Editing a minibinder against Salmonella enterica methionine tRNA cytidine acetyltransferase

The target acetyltransferase sequence: MSDIDALRALTSQMTQEGIRRLLVISGDAAWCRERAEAIRAALPGDWLWVAPDAPAQPCCTPQALQTLLGREFRHAIFDAWQGFDAAAFAALSGTLQAGSWLLLLMPPYETWESRPDTDSLRWSDCAQPITTPQFAQHLKRTLSHDPQTLLWRQRQPFCWPSYPSRERWRPATGEPQPEQAAILSRLREMPARRGDGDCRPWARQIGAGRAIHLTDGGHGYRDRTGENGNGYPGSVCR

The starting 77-residue minibinder: GDDDDEDDDDDDDDDEDLSESLRKILRKLAEYAELLLRRRPLGLQDGFDQLFVKILKGAPNLRREEYKKHKRRERRR

Here is the predicted structure of the unmutated complex.
Amino acid sequence: MSDIDALRALTSQMTQEGIRRLLVISGDAAWCRERAEAIRAALPGDWLWVAPDAPAQPCCTPQALQTLLGREFRHAIFDAWQGFDAAAFAALSGTLQAGSWLLLLMPPYETWESRPDTDSLRWSDCAQPITTPQFAQHLKRTLSHDPQTLLWRQRQPFCWPSYPSRERWRPATGEPQPEQAAILSRLREMPARRGDGDCRPWARQIGAGRAIHLTDGGHGYRDRTGENGNGYPGSVCR
Amino acid sequence: GDDDDEDDDDDDDDDEDLSESLRKILRKLAEYAELLLRRRPLGLQDGFDQLFVKILKGAPNLRREEYKKHKRRERRR
């Protein structure tokens, strides 16, 4: 089976099983974009390329993603080479349908802790980007512990995994608006009015992510696919 | 926040509560979490949303630490 056939088979399985996956593509900027384009060309979908200087349409900048939260895409590319806007990255994840890939383009994995993050210019009030080594380590740990995340590093072997079949996914019937309304009401009741500098309410909400993602069918995984099998964070090759 | 009588002895007034730029970013994280909740379909069989919440959970505190460390270096110079 060719690599393209393996990718398409896995993607079809993800659609049938109601699964989305993150693929981290880590290497030189040109290599990352070449890999992302090869995947985009191989998979039919409703692709969105997110970058400050995206190479293809349709696209948007990370800062424009909030205007797209009412839409649905199938597959997306988030190019973080020019900065990792974490809020935009999370916003993009909320637009993806079942069976979608999210491709995260990153500098070489070993450089994340020492490389200045250009996104810091938006929040640091500094003239130059600053390094964020603790966040980089946090990101690596978080990705390495997620069984659905794949890591493709330049100059390292990579193969598309295969997973056992799972129960066919069915979309939830109707809208879960009462639960979402209650959570949104709690978010709005947090003390955002103490002053301009009090940001603690959102940090609590982010830390309670399961409360934000309330689904009656999404109470964690019934399927424990994607264990880390070769020592790389979040890399799965079967 | 207590009163505005300037009893802080380490920074100027903006630094007691964070810089305006950082406050705006942290507010956006909260807004995006809210929007994700309203938009996200229910019933999916993945941990995708939990992954993103975990990523965001670390960002605010770590950004505060990196900002404060950098601000202290600038003051020392």

The site includes a nonpolar target stretch from Ala86 to Ala91, aromatic surfaces at Trp123 and Phe135, and a loop around Arg20. The binder meets it mainly with helices 2 and 3 and the loop between them. All structures and binding outcomes here come from computation, and none has been measured. Each trial edits the current lead, the best design so far.

1. Problem: In the starting binder, Glu20 has no steady partner, while Ser21 touches target Trp123, Phe52 target Phe89, Ala90, Ser93 and Leu102, and Leu62 target Gln134, Phe135 and His138. The claim is that Glu20→Pro, Ser21→Ala, Phe52→Met and Leu62→Asp improve binding. Agree or disagree? Solution: Agree; predicted binding is far better, and this becomes the current lead. The pose shifts, Asp62 hydrogen-bonds to the target backbone at Gln134 and Phe135, and Met52 keeps target Phe89 and Ser93. Pro20 and Ala21 make little or no contact. The new bonds may help, but no edit is tested alone.

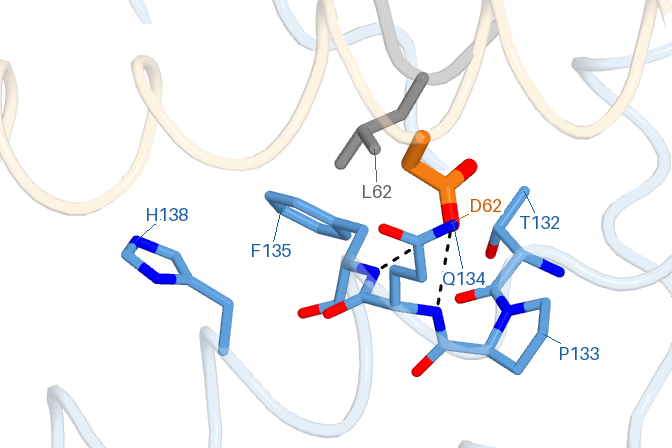
Leu62→Asp beside target Thr132, Gln134 and Phe135, with the old side chain gray, the new one orange and target residues blue. In every panel, a dashed line is a polar contact in that particular model; some don't hold up in repeat predictions, and the text doesn't count them.

2. Problem: Binder Leu22 touches target Trp123, Arg39 target Gly94, Glu66 target Pro133, and Phe48 a target pocket including Leu96 and Leu102. Would Leu22→Arg, Arg39→Tyr, Phe48→Trp and Glu66→Ala hurt binding? Solution: Yes, they are predicted to hurt greatly. Trp48 keeps the pocket and Tyr39 meets target Glu179, but Ala66 only grazes the surface, and binder positions 22 and 25 leave target Trp123. Losing that nonpolar cover is one plausible cause.

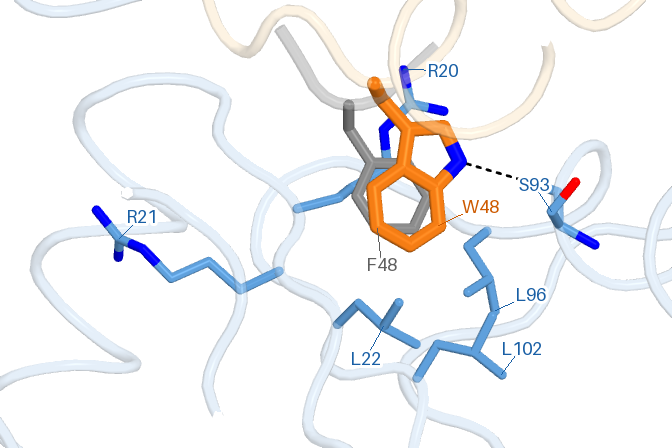
Phe48→Trp among target Arg20, Leu22, Ser93, Leu96 and Leu102.

3. Problem: Binder Leu35 rests on target Gln180, Ile183 and Leu184, and Tyr67 on target Ser124 and Asp125, while Arg39 and Asp62 bond to the target backbone. Do Leu35→Arg, Arg39→Lys, Asp62→Asn and Tyr67→Met tighten or loosen the complex? Solution: They loosen the modelled complex greatly. In a shifted pose, Arg35 and Lys39 hardly reach the target, Asn62 lacks the backbone bonds, and Met67 lies against target Trp123, Ser124 and Cys126. Several losses probably add together.

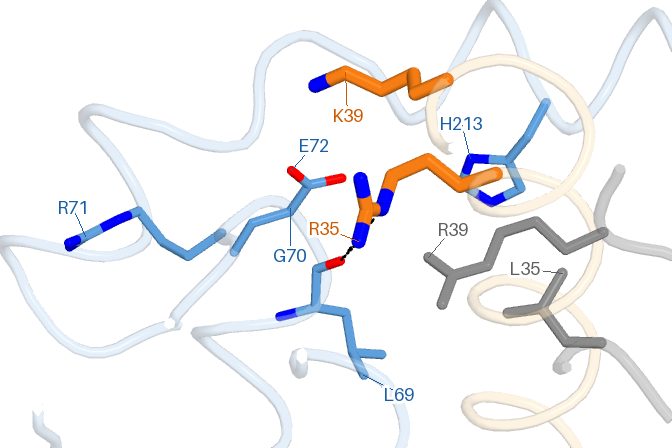
Arg39→Lys and Leu35→Arg near target Leu69 and Gly70, with the old binder overlaid on the new pose.

4. Problem: Binder Tyr32 spans target Leu69, Ala87, Ala90, Ala91 and Leu187. The claim is that Tyr32→Gln makes a better binder. Agree or disagree? Solution: Disagree; it is predicted to bind worse. Gln32 keeps the alanines but loses both leucines, suggesting that a broad ring covers this nonpolar surface better than a slender polar chain.

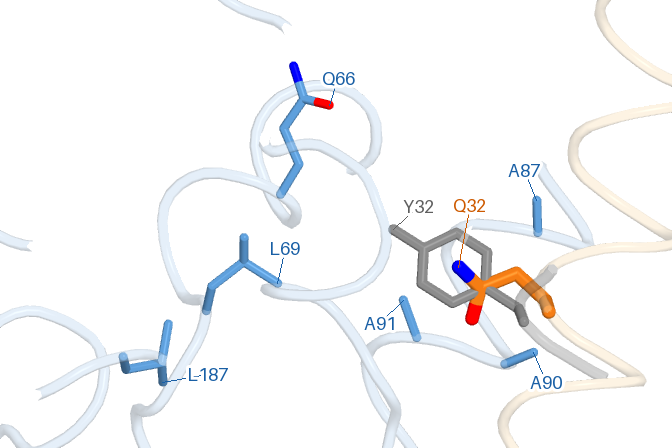
Tyr32→Gln with target Leu69, Ala87, Ala90, Ala91 and Leu187.

5. Problem: Binder Leu56, in helix 3, sits against target Ala86 and Ala90. Would Leu56→Asp hurt binding? Solution: Yes, the predicted damage is large. Asp56 scarcely reaches either alanine, and the binder moves. Their methyl groups likely offer a carboxylate nothing to replace the water it must shed.

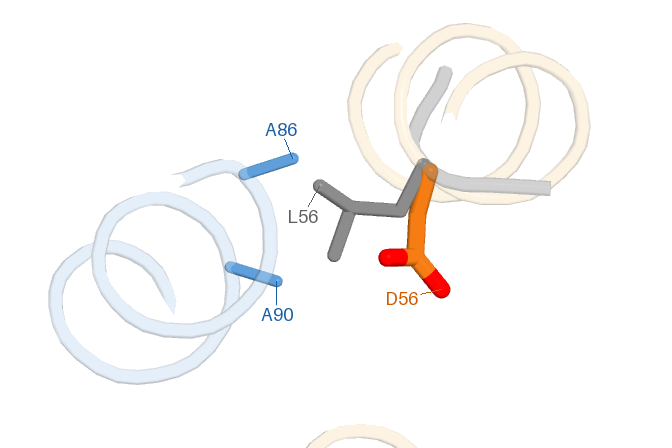
Leu56→Asp by target Ala86 and Ala90, with the old binder overlaid on the new pose.

6. Problem: Along binder helix 2, Ala21 grazes target Arg122 and Trp123, Lys28 hydrogen-bonds to target Gln66, Tyr32 covers the alanine patch, and Arg38 touches target Glu179. Do Ala21→Phe, Lys28→Gln, Tyr32→Glu and Arg38→Gln tighten or loosen the complex? Solution: The computed complex is far looser. The pose changes, leaving no new residue with a steady partner. Losing Tyr32 probably contributes, given trial 4, though its share is unknown.

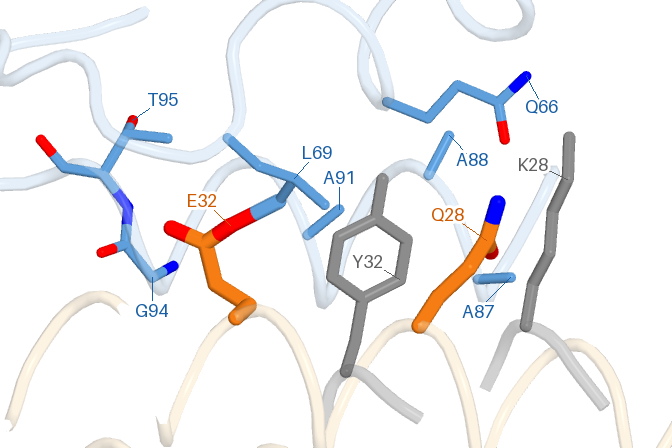
Tyr32→Glu and Lys28→Gln near target Gln66, Ala87 and Ala91, with the old binder overlaid on the new pose.

7. Problem: Binder Arg39 bonds to the backbone of target Gly94, close to the positive target Arg20. The claim is that Arg39→Glu improves binding. Agree or disagree? Solution: Disagree; predicted binding is about equal, and the current lead stays. Glu39 finds no lasting contact. Relief from repulsion may offset the lost bond, or the position may matter little.

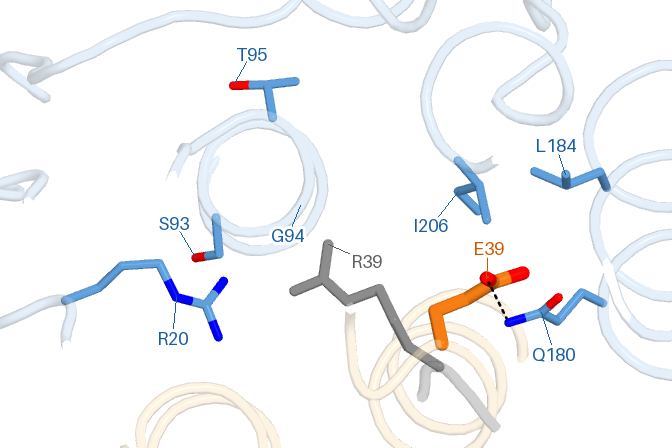
Arg39→Glu near target Arg20 and Gly94.

8. Problem: Binder Leu56 still rests on target Ala86 and Ala90. Would Leu56→Met hurt binding? Solution: Yes, it is predicted to hurt badly. Met56 keeps only Ala90. Since both aspartate and nonpolar methionine fare poorly, leucine's branched shape seems to matter along with its hydrophobicity.

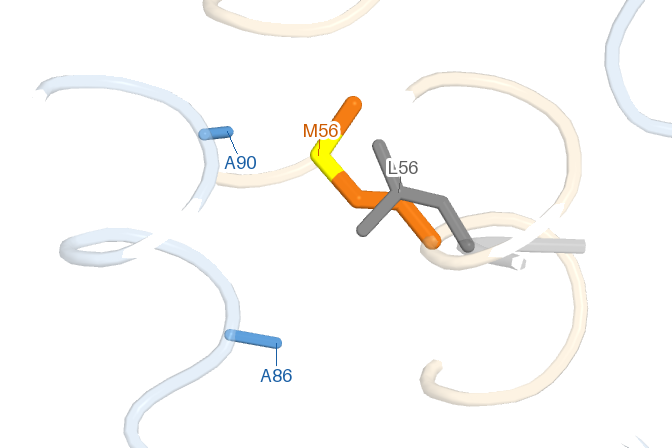
Leu56→Met beside target Ala86 and Ala90.

9. Problem: Binder Lys28 bonds to target Gln66 and lies along target Ala87 and Met190. Does Lys28→Val tighten or loosen the complex? Solution: It sharply loosens the modelled complex. Val28 has no steady contact, the pose shifts, and neighbouring Leu29 leaves target Ala87. Valine probably lacks the reach and polar tip that suit this spot.

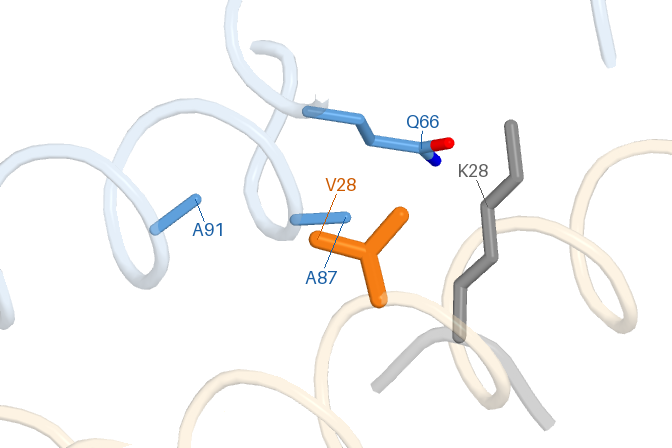
Lys28→Val near target Gln66 and Ala87, with the old binder overlaid on the new pose.

10. Problem: Binder Arg63, in helix 3, leans on target Trp123. The claim is that Arg63→His makes a better binder. Agree or disagree? Solution: Agree; it is predicted to bind better and becomes the current lead. His63 keeps Trp123 and adds target Thr132, perhaps because a compact ring fits between them more readily than a long charged chain.

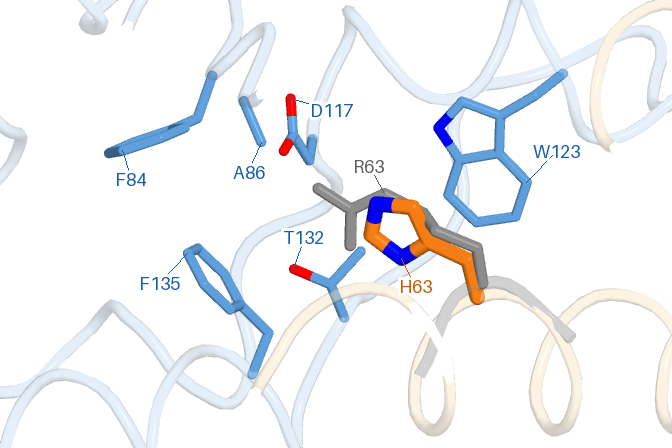
Arg63→His among target Trp123, Thr132 and Phe135.

11. Problem: Binder Lys54 touches target Thr142, and its backbone hydrogen-bonds to target His138. Would Lys54→Arg hurt binding? Solution: No real effect is predicted, and the edit is not kept. Arg54 makes the same contacts, probably because the charge is conserved and the bond uses no side-chain atom of the binder.

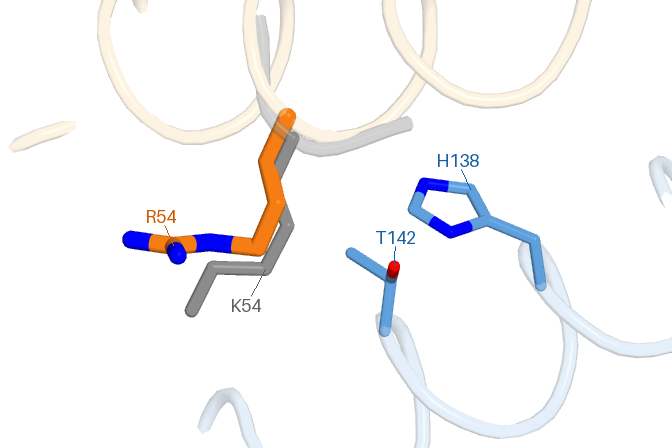
Lys54→Arg beside target His138 and Thr142.

12. Problem: In the current lead, binder Lys28 only brushes target Gln66 and Ala87. Does Lys28→Arg tighten or loosen the complex? Solution: Neither; modelled binding is about the same, so lysine stays. Arg28 hydrogen-bonds to Gln66. Either long, positive side chain apparently serves where valine does not.

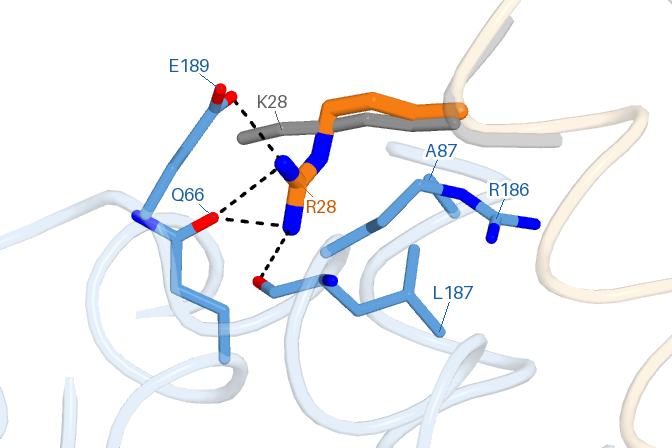
Lys28→Arg near target Gln66 and Ala87.

13. Problem: Binder Tyr67 lies on target Ser124 and Asp125, hydrogen-bonding to the latter. The claim is that Tyr67→Leu improves binding. Agree or disagree? Solution: Disagree; predicted binding is far worse. Leu67 retains only Ser124, and the pose shifts. The ring and its hydroxyl likely secure this end of helix 3, which also fits the methionine variant in trial 3.

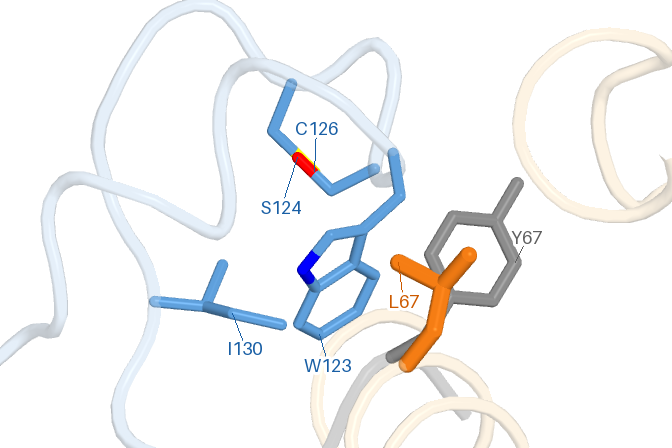
Tyr67→Leu near target Trp123, Ser124 and Cys126, with the old binder overlaid on the new pose.

14. Problem: Leu44, in the binder's connecting loop, touches target Gly18, Arg20, Ala98 and Trp169. Would Leu44→Arg hurt binding? Solution: Yes, it is predicted to hurt. In a shifted pose, Arg44 bonds to the target backbone at Glu17, Gly18 and Glu167, but binder Gln45 loses bonds of its own. That exchange, plus repulsion from nearby target Arg166, may explain the decline.

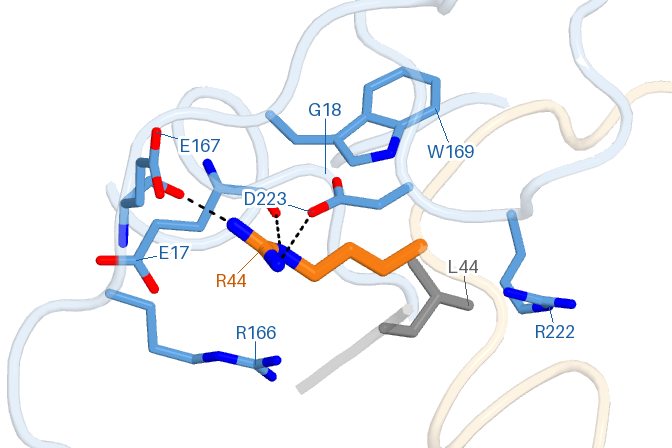
Leu44→Arg among target Glu17, Gly18, Arg166, Glu167 and Trp169.

15. Problem: Binder Asp62 touches target Thr132 and bonds to the backbone of target Gln134 and Phe135. Does Asp62→Arg tighten or loosen the complex? Solution: It loosens the modelled complex. Arg62 rests against target Gln134, Phe135 and His138 without those bonds. A short carboxylate can accept hydrogen bonds from exposed backbone amides at the start of a helix, which is likely its role here.

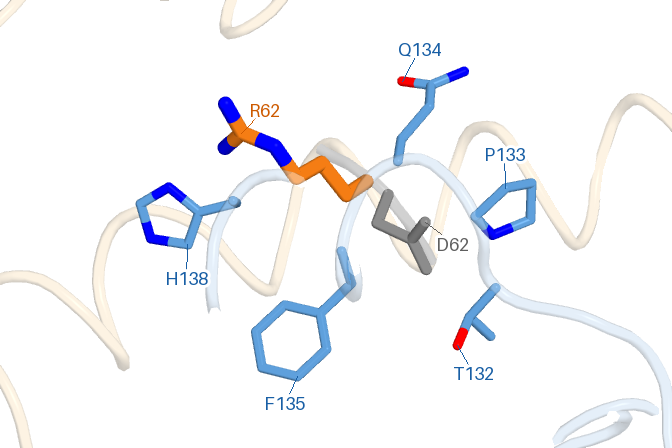
Asp62→Arg beside target Thr132, Gln134, Phe135 and His138.

16. Problem: Binder Leu44 still lies among target Gly18, Arg20, Ala98 and Trp169. The claim is that Leu44→Asp makes a better binder. Agree or disagree? Solution: Disagree; predicted binding is about equal, and leucine stays. Asp44 has no steady partner, and binder Gln45 loses its bonds to target Glu17 and Gly18. The contacts do not explain this tolerance, which hints that arginine's trouble in trial 14 lies more in its charge or the altered pose.

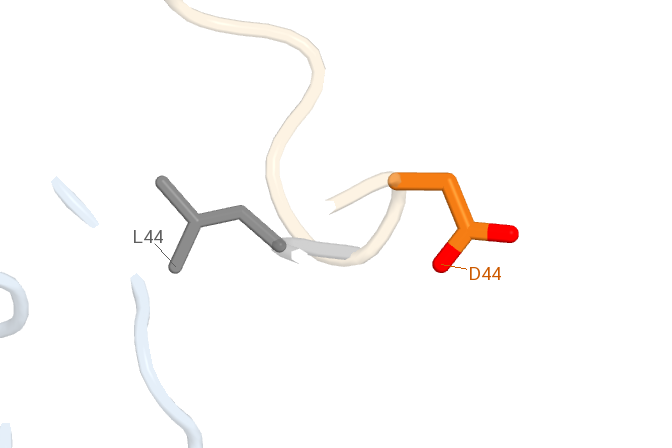
Leu44→Asp, with the old binder overlaid on the new pose and no target residue near enough to draw.

17. Problem: Binder Ser19 bonds to the backbone of target Trp123, Leu29 touches target Ala86 and Ala87, Leu35 target Gln180, and Leu44 the target pocket by Trp169. Would Ser19→Arg, Leu29→Met, Leu35→Asn and Leu44→Ile hurt binding? Solution: Yes, they are predicted to hurt greatly. The pose shifts and Arg19 forms a salt bridge with target Asp125, but Met29 keeps only target Ala87, Ile44 only target Ala98, and Asn35 nothing. As position 44 tolerates lost packing in trial 16, the other edits seem likelier causes.

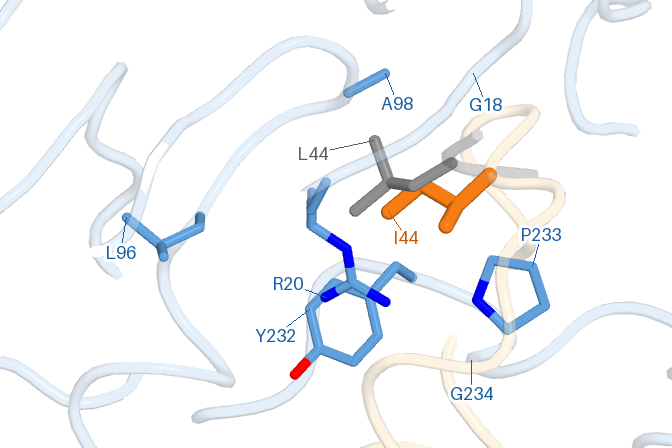
Leu44→Ile near target Gly18, Arg20 and Ala98, with the old binder overlaid on the new pose.

The best design overall comes from trial 10. It carries Glu20→Pro, Ser21→Ala, Phe52→Met, Leu62→Asp and Arg63→His, and is predicted to bind far better than the start, with a confidently modelled interface.

Its sequence: GDDDDEDDDDDDDDDEDLSPALRKILRKLAEYAELLLRRRPLGLQDGFDQLMVKILKGAPNDHREEYKKHKRRERRR

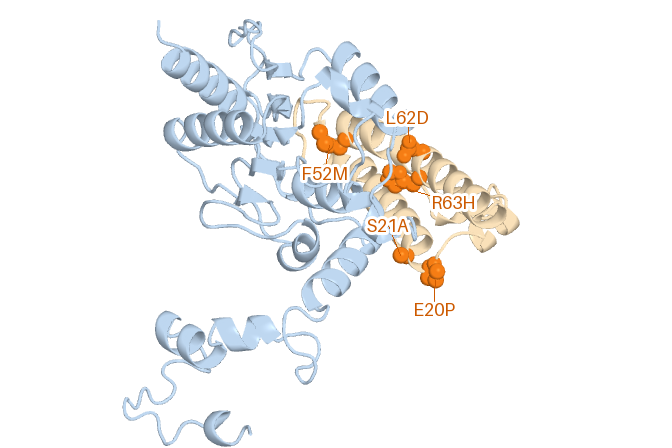
The whole final complex, with the target pale blue, the binder pale orange and side chains that differ from the start as orange spheres.

The predictions favor closely fitted cover of the target's alanine patch, with an aromatic ring at binder position 32, leucine at 56, and lysine or arginine nearby at 28. Further along helix 3, they favor aspartate at 62 to bond with the target backbone, histidine at 63 between target Trp123 and Thr132, and tyrosine at 67 reaching target Asp125. Binder Phe48, Met52 and Ile55 supply nonpolar packing, and Asp46 and Asp49 pair with target Arg20, though none is tested alone. Binder positions 39, 44 and 54 each tolerate a substitution.

The predictions disfavor aspartate or methionine at 56, a short nonpolar chain at 28, loss of the ring at 32 or 67, and arginine at 44 or 62.